# Tuning a minibinder against a Pseudoxanthomonas thioesterase

The target is a thioesterase family protein from an unclassified Pseudoxanthomonas.

Target sequence: MSSALSKLAVGLTHEAAMTVETRHLVPSVGSGWPGFADMPPVFATAMLVGFIEQTCIELLRPYYLPGQHSVGTEIAMSHDAPTAAGRQVKAKVELIAVEARMLTFAVEASDDAGVIGGGLHRRALIDVAKFMSRLETRYTR

Starting binder: HRRRRPFSPAFRRRVLRRAVRYYNRFLRDIEAQPGSDNEAEREAIKSEARRLLQPLLRASRDGDDEAFEEAARQFQRALDDGGLPVDLDLERR

Predicted complex (target, then binder):
Amino acid sequence: MSSALSKLAVGLTHEAAMTVETRHLVPSVGSGWPGFADMPPVFATAMLVGFIEQTCIELLRPYYLPGQHSVGTEIAMSHDAPTAAGRQVKAKVELIAVEARMLTFAVEASDDAGVIGGGLHRRALIDVAKFMSRLETRYTR
Amino acid sequence: HRRRRPFSPAFRRRVLRRAVRYYNRFLRDIEAQPGSDNEAEREAIKSEARRLLQPLLRASRDGDDEAFEEAARQFQRALDDGGLPVDLDLERR
Repeated sequence: MSSALSKLAVGLTHEAAMTVETRHLVPSVGSGWPGFADMPPVFATAMLVGFIEQTCIELLRPYYLPGQHSVGTEIAMSHDAPTAAGRQVKAKVELIAVEARMLTFAVEASDDAGVIGGGLHRRALIDVAKFMSRLETRYTR
Repeated sequence: HRRRRPFSPAFRRRVLRRAVRYYNRFLRDIEAQPGSDNEAEREAIKSEARRLLQPLLRASRDGDDEAFEEAARQFQRALDDGGLPVDLDLERR
């Protein structure tokens, strides 16, 4: 077991905040996906998911050995309330399980009006060079 | 007439998501308790709550429906005993 894995203790937490800007609104999501263009301008679920992933990465960053990172493998959460541009969103994440290289997080987000979503998120700890090498193998015979 | 059919992957994911949402609420309730400087006791309570999630996570990974249902009911009971009524909606499939 690498020293990074030995220091990843269940119970670690991290909190982050962001301000919802125009680029985080549903109509701004995904150039090339025209279905979003005429949707209501509220905080996009895709951006909430990205913010949750980022918050988990921030928690993990001090524990990565050189050449390591993590990749998201599962997101199971709901986004229950809309948030307007200009408002702050907070994410709170907790490492609740470590099983080999699989990491499970309890996640929750809120704005000034209260909880807006939550659930769980899983990430795999990877060596980037090995991960990219295996990706190349997917496409060769 | 109780549950005779295997739990679907979607059902298990829904139950897990709900369980984690209740766990998050339980932790918020603990942190909101006034006047306590007993950090070790709060950490022990949080650790026990997190321990109750482990059989549920394991049973879901293993596809063990009987263990999953038992773990879910244990989780509901334990958090209810701790002052947070929990309903994982186990009867709706």

Every structure and binding outcome here is a computed prediction, not a measurement.

## 1. R50W and L57R

In the binder's second helix, Arg50 forms a salt bridge with target Glu94 and lies against Val10, Gly11 and Ile96. Binder Leu57 also touches Ile96. Together, the substitutions bring a large predicted loss. The variant cannot be placed reliably on the target. Tryptophan cannot replace the salt bridge, but either change could be responsible.

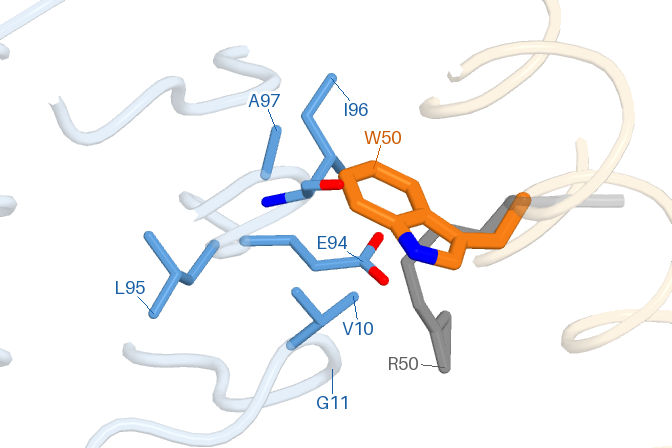
R50W overlaid on the earlier pose near target Glu94 and Ile96, with the old side chain gray, the new one orange and target residues blue. Only one of the repeated predictions is pictured each time, with dashes for its possible hydrogen bonds; the text goes by what most predictions agree on, which may be fewer bonds.

## 2. R21N, R28H and L57M

On the first helix, binder Arg21 pairs with target Asp80, hydrogen-bonds to Ser78 and covers Gly117 to Gly119. Binder Arg28 pairs with target Glu108 and touches Val115, while Leu57 meets target Ile96. The variant is far inferior by the score and has no dependable docked position. Giving up two salt bridges at once is a plausible cause.

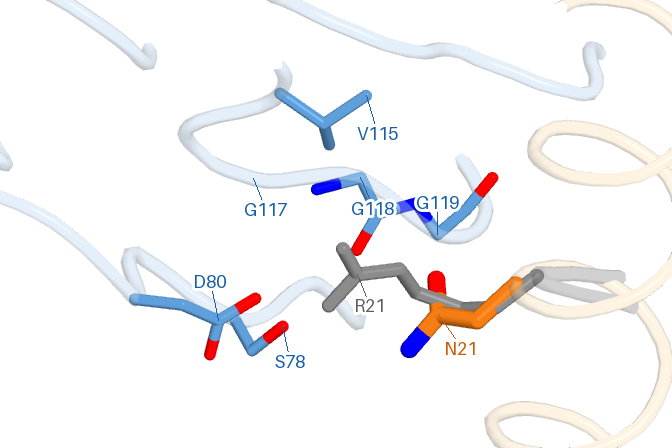
R21N beside target Ser78, Asp80 and Gly117 to Gly119.

## 3. Q54K and L57M

Binder Gln54 hydrogen-bonds to the backbone of target Ile96, the residue that Leu57 rests on. A large predicted loss follows, and the binding mode becomes uncertain. Long, flexible side chains may suit this patch poorly, though their effects cannot be separated.

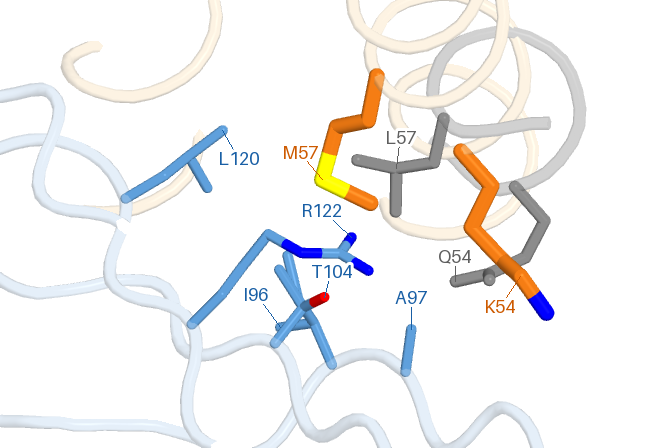
Q54K and L57M near target Ile96 and Ala97.

## 4. R28G

This substitution removes the side chain that reaches target Glu108 and Val115. On its own it causes a large predicted loss, leaving no trustworthy pose. The salt bridge probably matters, although glycine may also destabilize the helix.

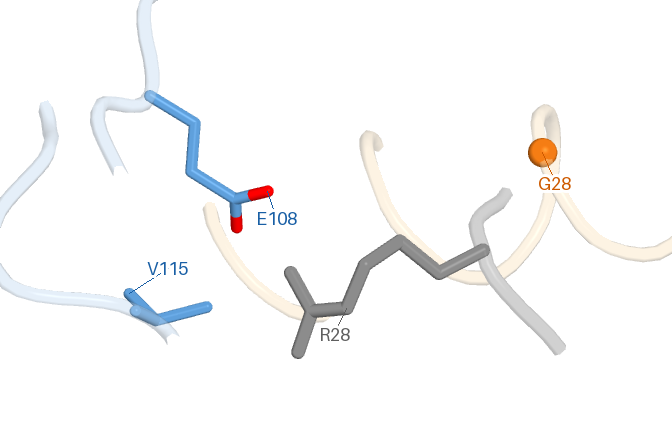
R28G opposite target Glu108 and Val115.

## 5. R13I and Y23M

Binder Arg13 only grazes target Glu74. Binder Tyr23 hydrogen-bonds to target Glu94 and leans on both it and Ala106. By the score, this variant is far inferior, and its placement is unresolved. Methionine lacks tyrosine's hydroxyl and ring, a likely cost, but the missing charge at position 13 may contribute.

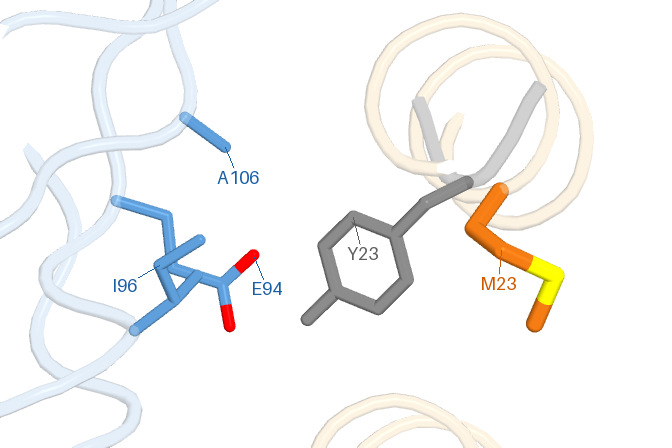
Y23M overlaid on the earlier pose, with target Glu94, Ile96 and Ala106.

## 6. R50V

Here binder Arg50, the partner of target Glu94, changes alone. The predicted loss is large, with no convincing complex. Valine is short and uncharged, so it presumably sacrifices both the salt bridge and the reach across target Val10, Gly11 and Ile96.

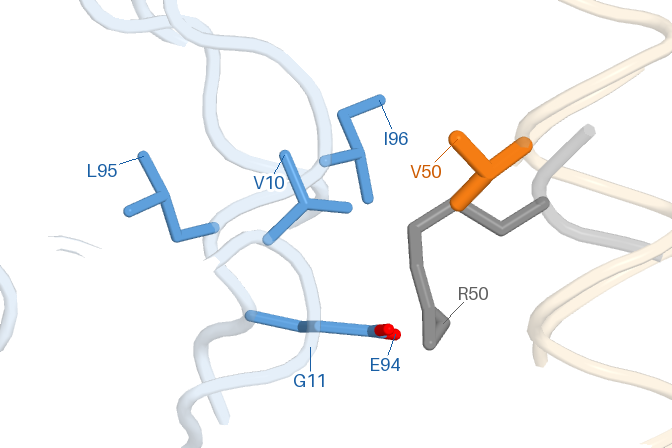
R50V overlaid on the earlier pose near target Val10, Glu94 and Ile96.

## 7. L16P, L27V and R50E

Binder Leu16 and Leu27 brush target Leu120 and Glu94 respectively, and Arg50 pairs with that same glutamate. The variant proves far inferior by the score and finds no reliable seat. Glu50 would face a like charge, and proline tends to break helices, so there is more than one suspect.

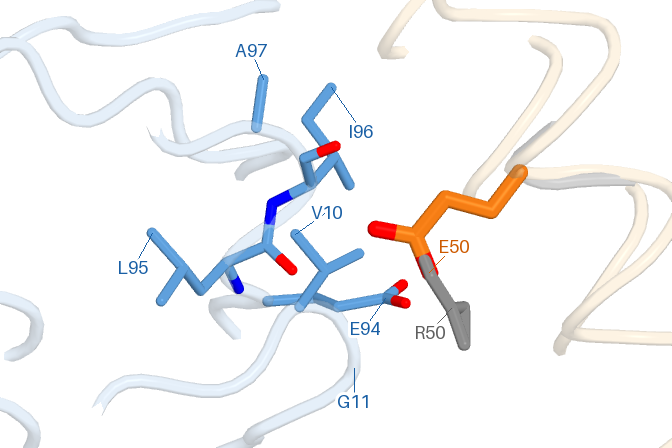
R50E overlaid on the earlier pose near target Glu94 and Ile96.

## 8. L16I and N24K

Binder Leu16 makes slight contact with target Leu120, while Asn24 hydrogen-bonds to the backbone of target Val107 and sits against Glu108. The result is a large predicted loss, with the docking left in doubt. Lysine may fit poorly against this strand despite the nearby glutamate, but it is not tested alone.

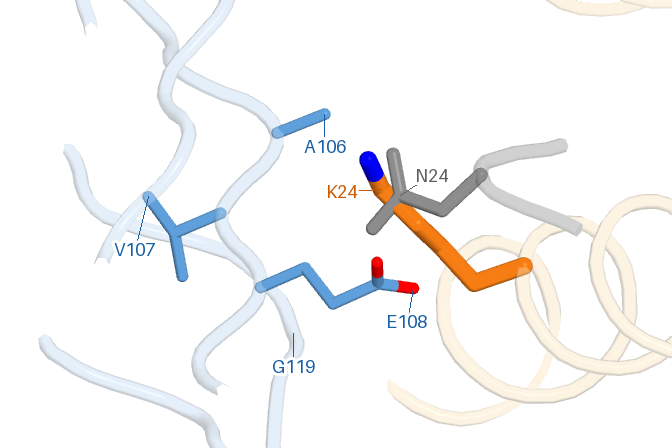
N24K beside target Ala106, Val107 and Glu108.

## 9. R61D and D62A

In the second helix, binder Arg61 forms a salt bridge with target Glu99, and Asp62 has no lasting target contact. The score is essentially unchanged, so the starting design remains the running best. Asp61 pairs with target Arg122, Ala62 stays free, and binder Arg21 adds a hydrogen bond to the backbone of target Gly118. One salt bridge seems to substitute for another.

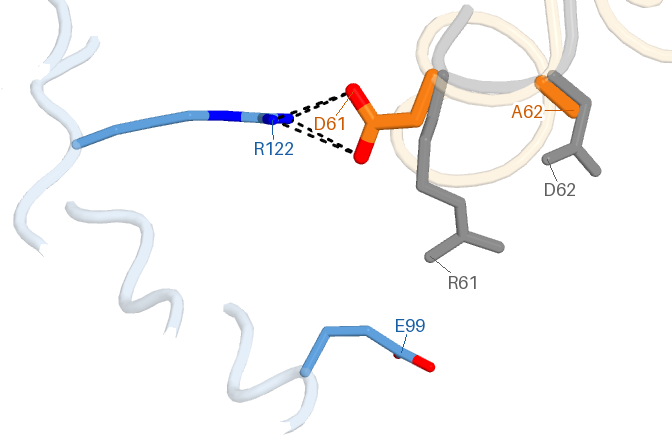
R61D and D62A, with target Glu99 and Arg122.

## 10. R61K

Lysine keeps the positive charge with which binder Arg61 engages target Glu99. The prediction is about level, and the substitution is not kept. Lys61 hardly reaches Glu99, suggesting that this bridge contributes little.

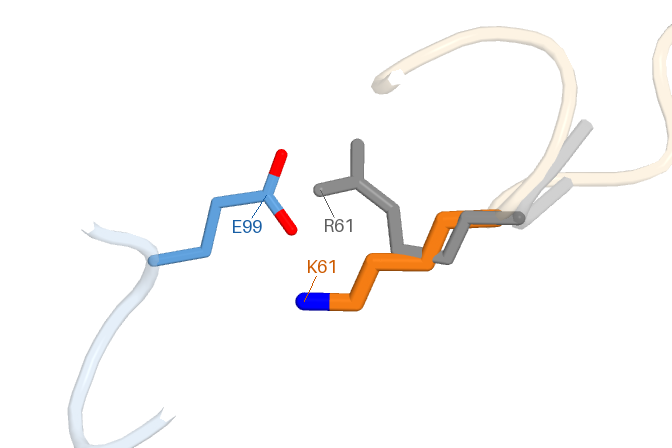
R61K near target Glu99.

## 11. L27K

Binder Leu27, in the first helix, only skims target Glu94. Replacing it yields a predicted gain and a new running best. Lys27 forms a salt bridge with Glu94, and binder Arg61 picks up a contact with target Met102. The likely benefit is a complementary charge where a hydrocarbon side chain offered the carboxylate little.

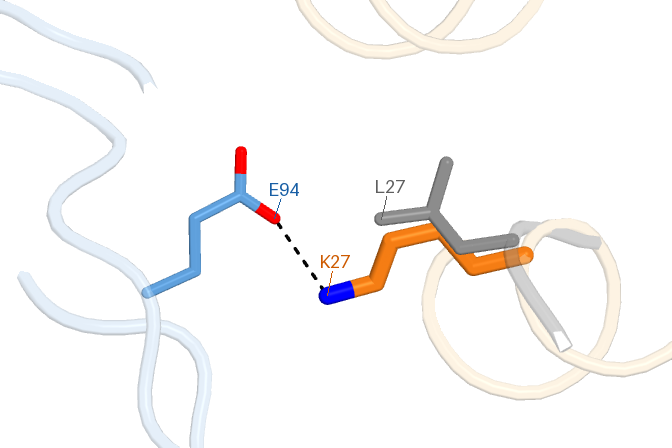
L27K facing target Glu94.

## 12. R17V and L57V

On the Lys27 design, binder Arg17 lies over target Ala76 and Met77, and Leu57 touches target Ile96. This variant is superior by the score, and both valines carry forward.

Val17 just grazes target Ala76, while Val57 moves to Ala97. Binder Leu53 now meets target Ile96, and Gln54 meets Val10. Meanwhile, binder Val20, Arg50 and Arg61 lose contact with target Gly119, Ile96 and Met102 respectively. Smaller side chains may let the helices settle differently, but neither valine can be credited alone.

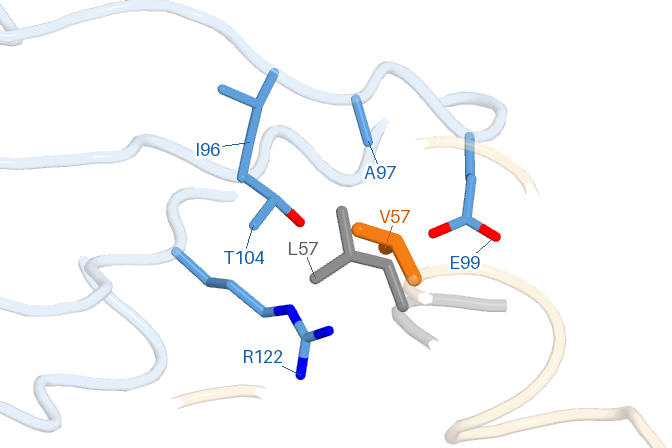
L57V near target Ile96 and Ala97.

## 13. R13K, L53V and Q54I

In the running best, binder Arg13 lies against target Glu74 and forms a salt bridge with it. Binder Leu53 touches target Ile96, and Gln54 touches Val10. The combination gives a large predicted loss. Lys13 keeps the bridge and Ile54 keeps its contact, but Val53 scarcely reaches Ile96. Thinner hydrophobic packing may contribute, though the contacts hardly explain so large a drop.

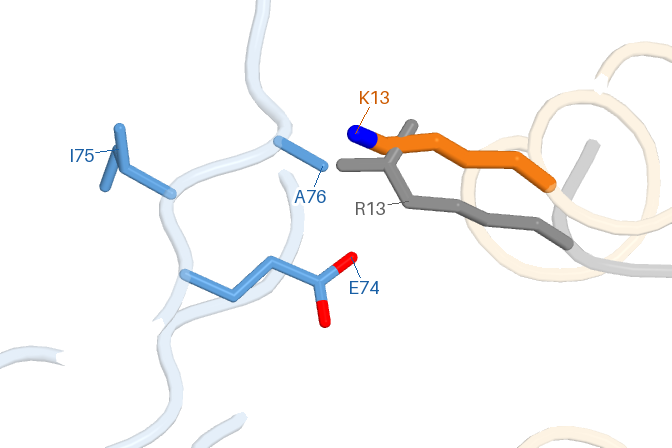
R13K beside target Glu74, Ile75 and Ala76.

## 14. V17I and R50H

Binder Val17 lightly touches target Ala76, and Arg50 bridges to Glu94 while covering Val10 and Gly11. The variant is far inferior to the running best by the score. Ile17 reaches target Ala76 and Leu120, and binder Glu31 gains a salt bridge with target Lys92. His50 retains Val10 but offers Glu94 only a hydrogen bond. Losing arginine's charge and reach is the likelier cause, consistent with R50V.

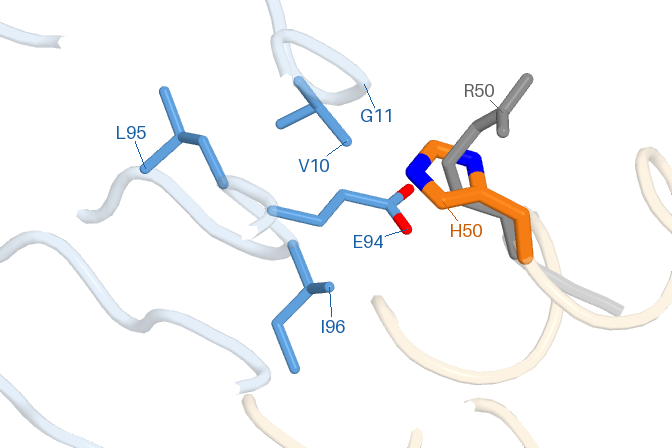
R50H near target Val10, Gly11 and Glu94.

## 15. N24F, Q54V and R61D

Binder Asn24 hydrogen-bonds to the backbone of target Val107 and touches Glu108. Binder Gln54 meets target Val10, and Arg61 pairs with Glu99. A predicted gain makes this variant the running best, with all three substitutions retained.

Phe24 spreads over target Ala106, Val107 and Glu108, Val54 brushes Ile96 and Ala97, and Asp61 pairs with Arg122. Binder Val17 adds contacts with target Met77 and Gly119. In exchange, binder Arg13, Arg28 and Val57 lose packing against target Glu74, Val115 and Ala97 respectively, and Arg13 nears the like-charged Arg122. Since R61D was neutral alongside D62A, the ring's broad contact is an appealing explanation, but nothing isolates it.

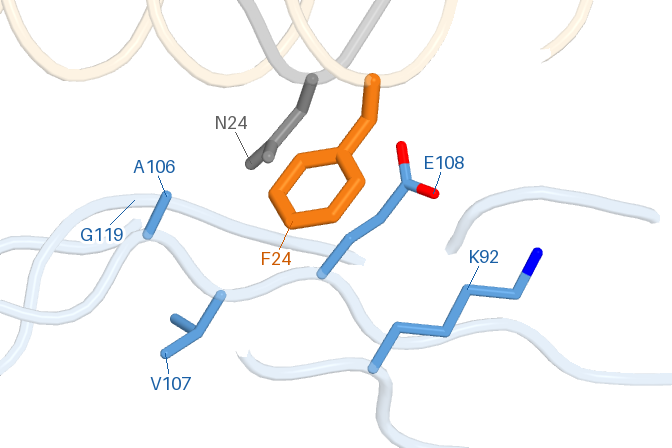
N24F against target Ala106, Val107 and Glu108.

## 16. V17R, S36R and N38S

Binder Val17 now rests on target Ala76, Met77 and Gly119, while Ser36 and Asn38 have no steady partners. The score barely moves, and the running best stands. Arg17 touches target Met77 and Ser78, positions 36 and 38 stay unengaged, and binder Phe24 reaches target Lys92. Binder Arg13 loses both its bridge to target Glu74 and its closeness to Arg122, and Arg21 loses its hydrogen bond to Ser78. These shifts may roughly cancel.

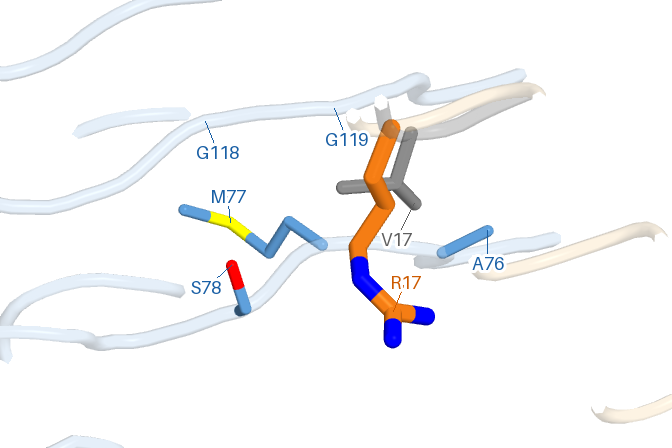
V17R near target Ala76, Met77 and Ser78.

## What this target wants

The best design overall is variant 15, carrying R17V, N24F, L27K, Q54V, L57V and R61D. It is far superior to the start by the score, and its interface is predicted with confidence.

Final binder: HRRRRPFSPAFRRRVLVRAVRYYFRFKRDIEAQPGSDNEAEREAIKSEARRLLVPLVRASDDGDDEAFEEAARQFQRALDDGGLPVDLDLERR

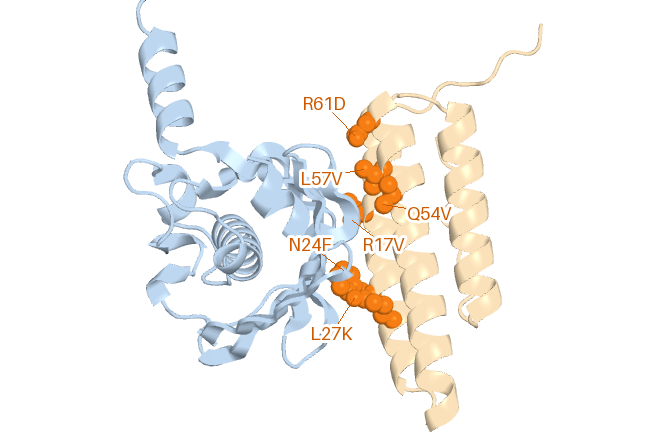
The final complex, with the target pale blue, the binder pale orange and side chains that differ from the start as orange spheres.

The predictions favor positive charges facing the target's acidic residues. Binder Arg50 and Lys27 pair with target Glu94, supported by a hydrogen bond from Tyr23. Binder Arg28 pairs with target Glu108, Arg21 with Asp80, Arg13 with Glu74, and Arg58 with Glu99. Single substitutions give the clearest support to Arg50, Arg28 and Lys27.

Between these charges, the favored design lays hydrophobic side chains across the target's strands. Binder Leu16, Val17 and Val20 cover target Ala76, Met77, Ala106, Gly119 and Leu120. Binder Phe24 spans target Ala106 to Glu108, and Leu53 meets Ile96. Small valines at binder positions 54 and 57 appear in combinations with predicted gains, while position 61 tolerates either charge and position 17 accepts valine or arginine.

The predictions argue most clearly against replacing Arg50 or stripping away Arg28. Changes to binder Arg21, Tyr23 or Leu53, proline at 16, lysine at 24 or 54, and longer side chains at 57 also deserve caution, though their predicted losses all come in combination with other substitutions.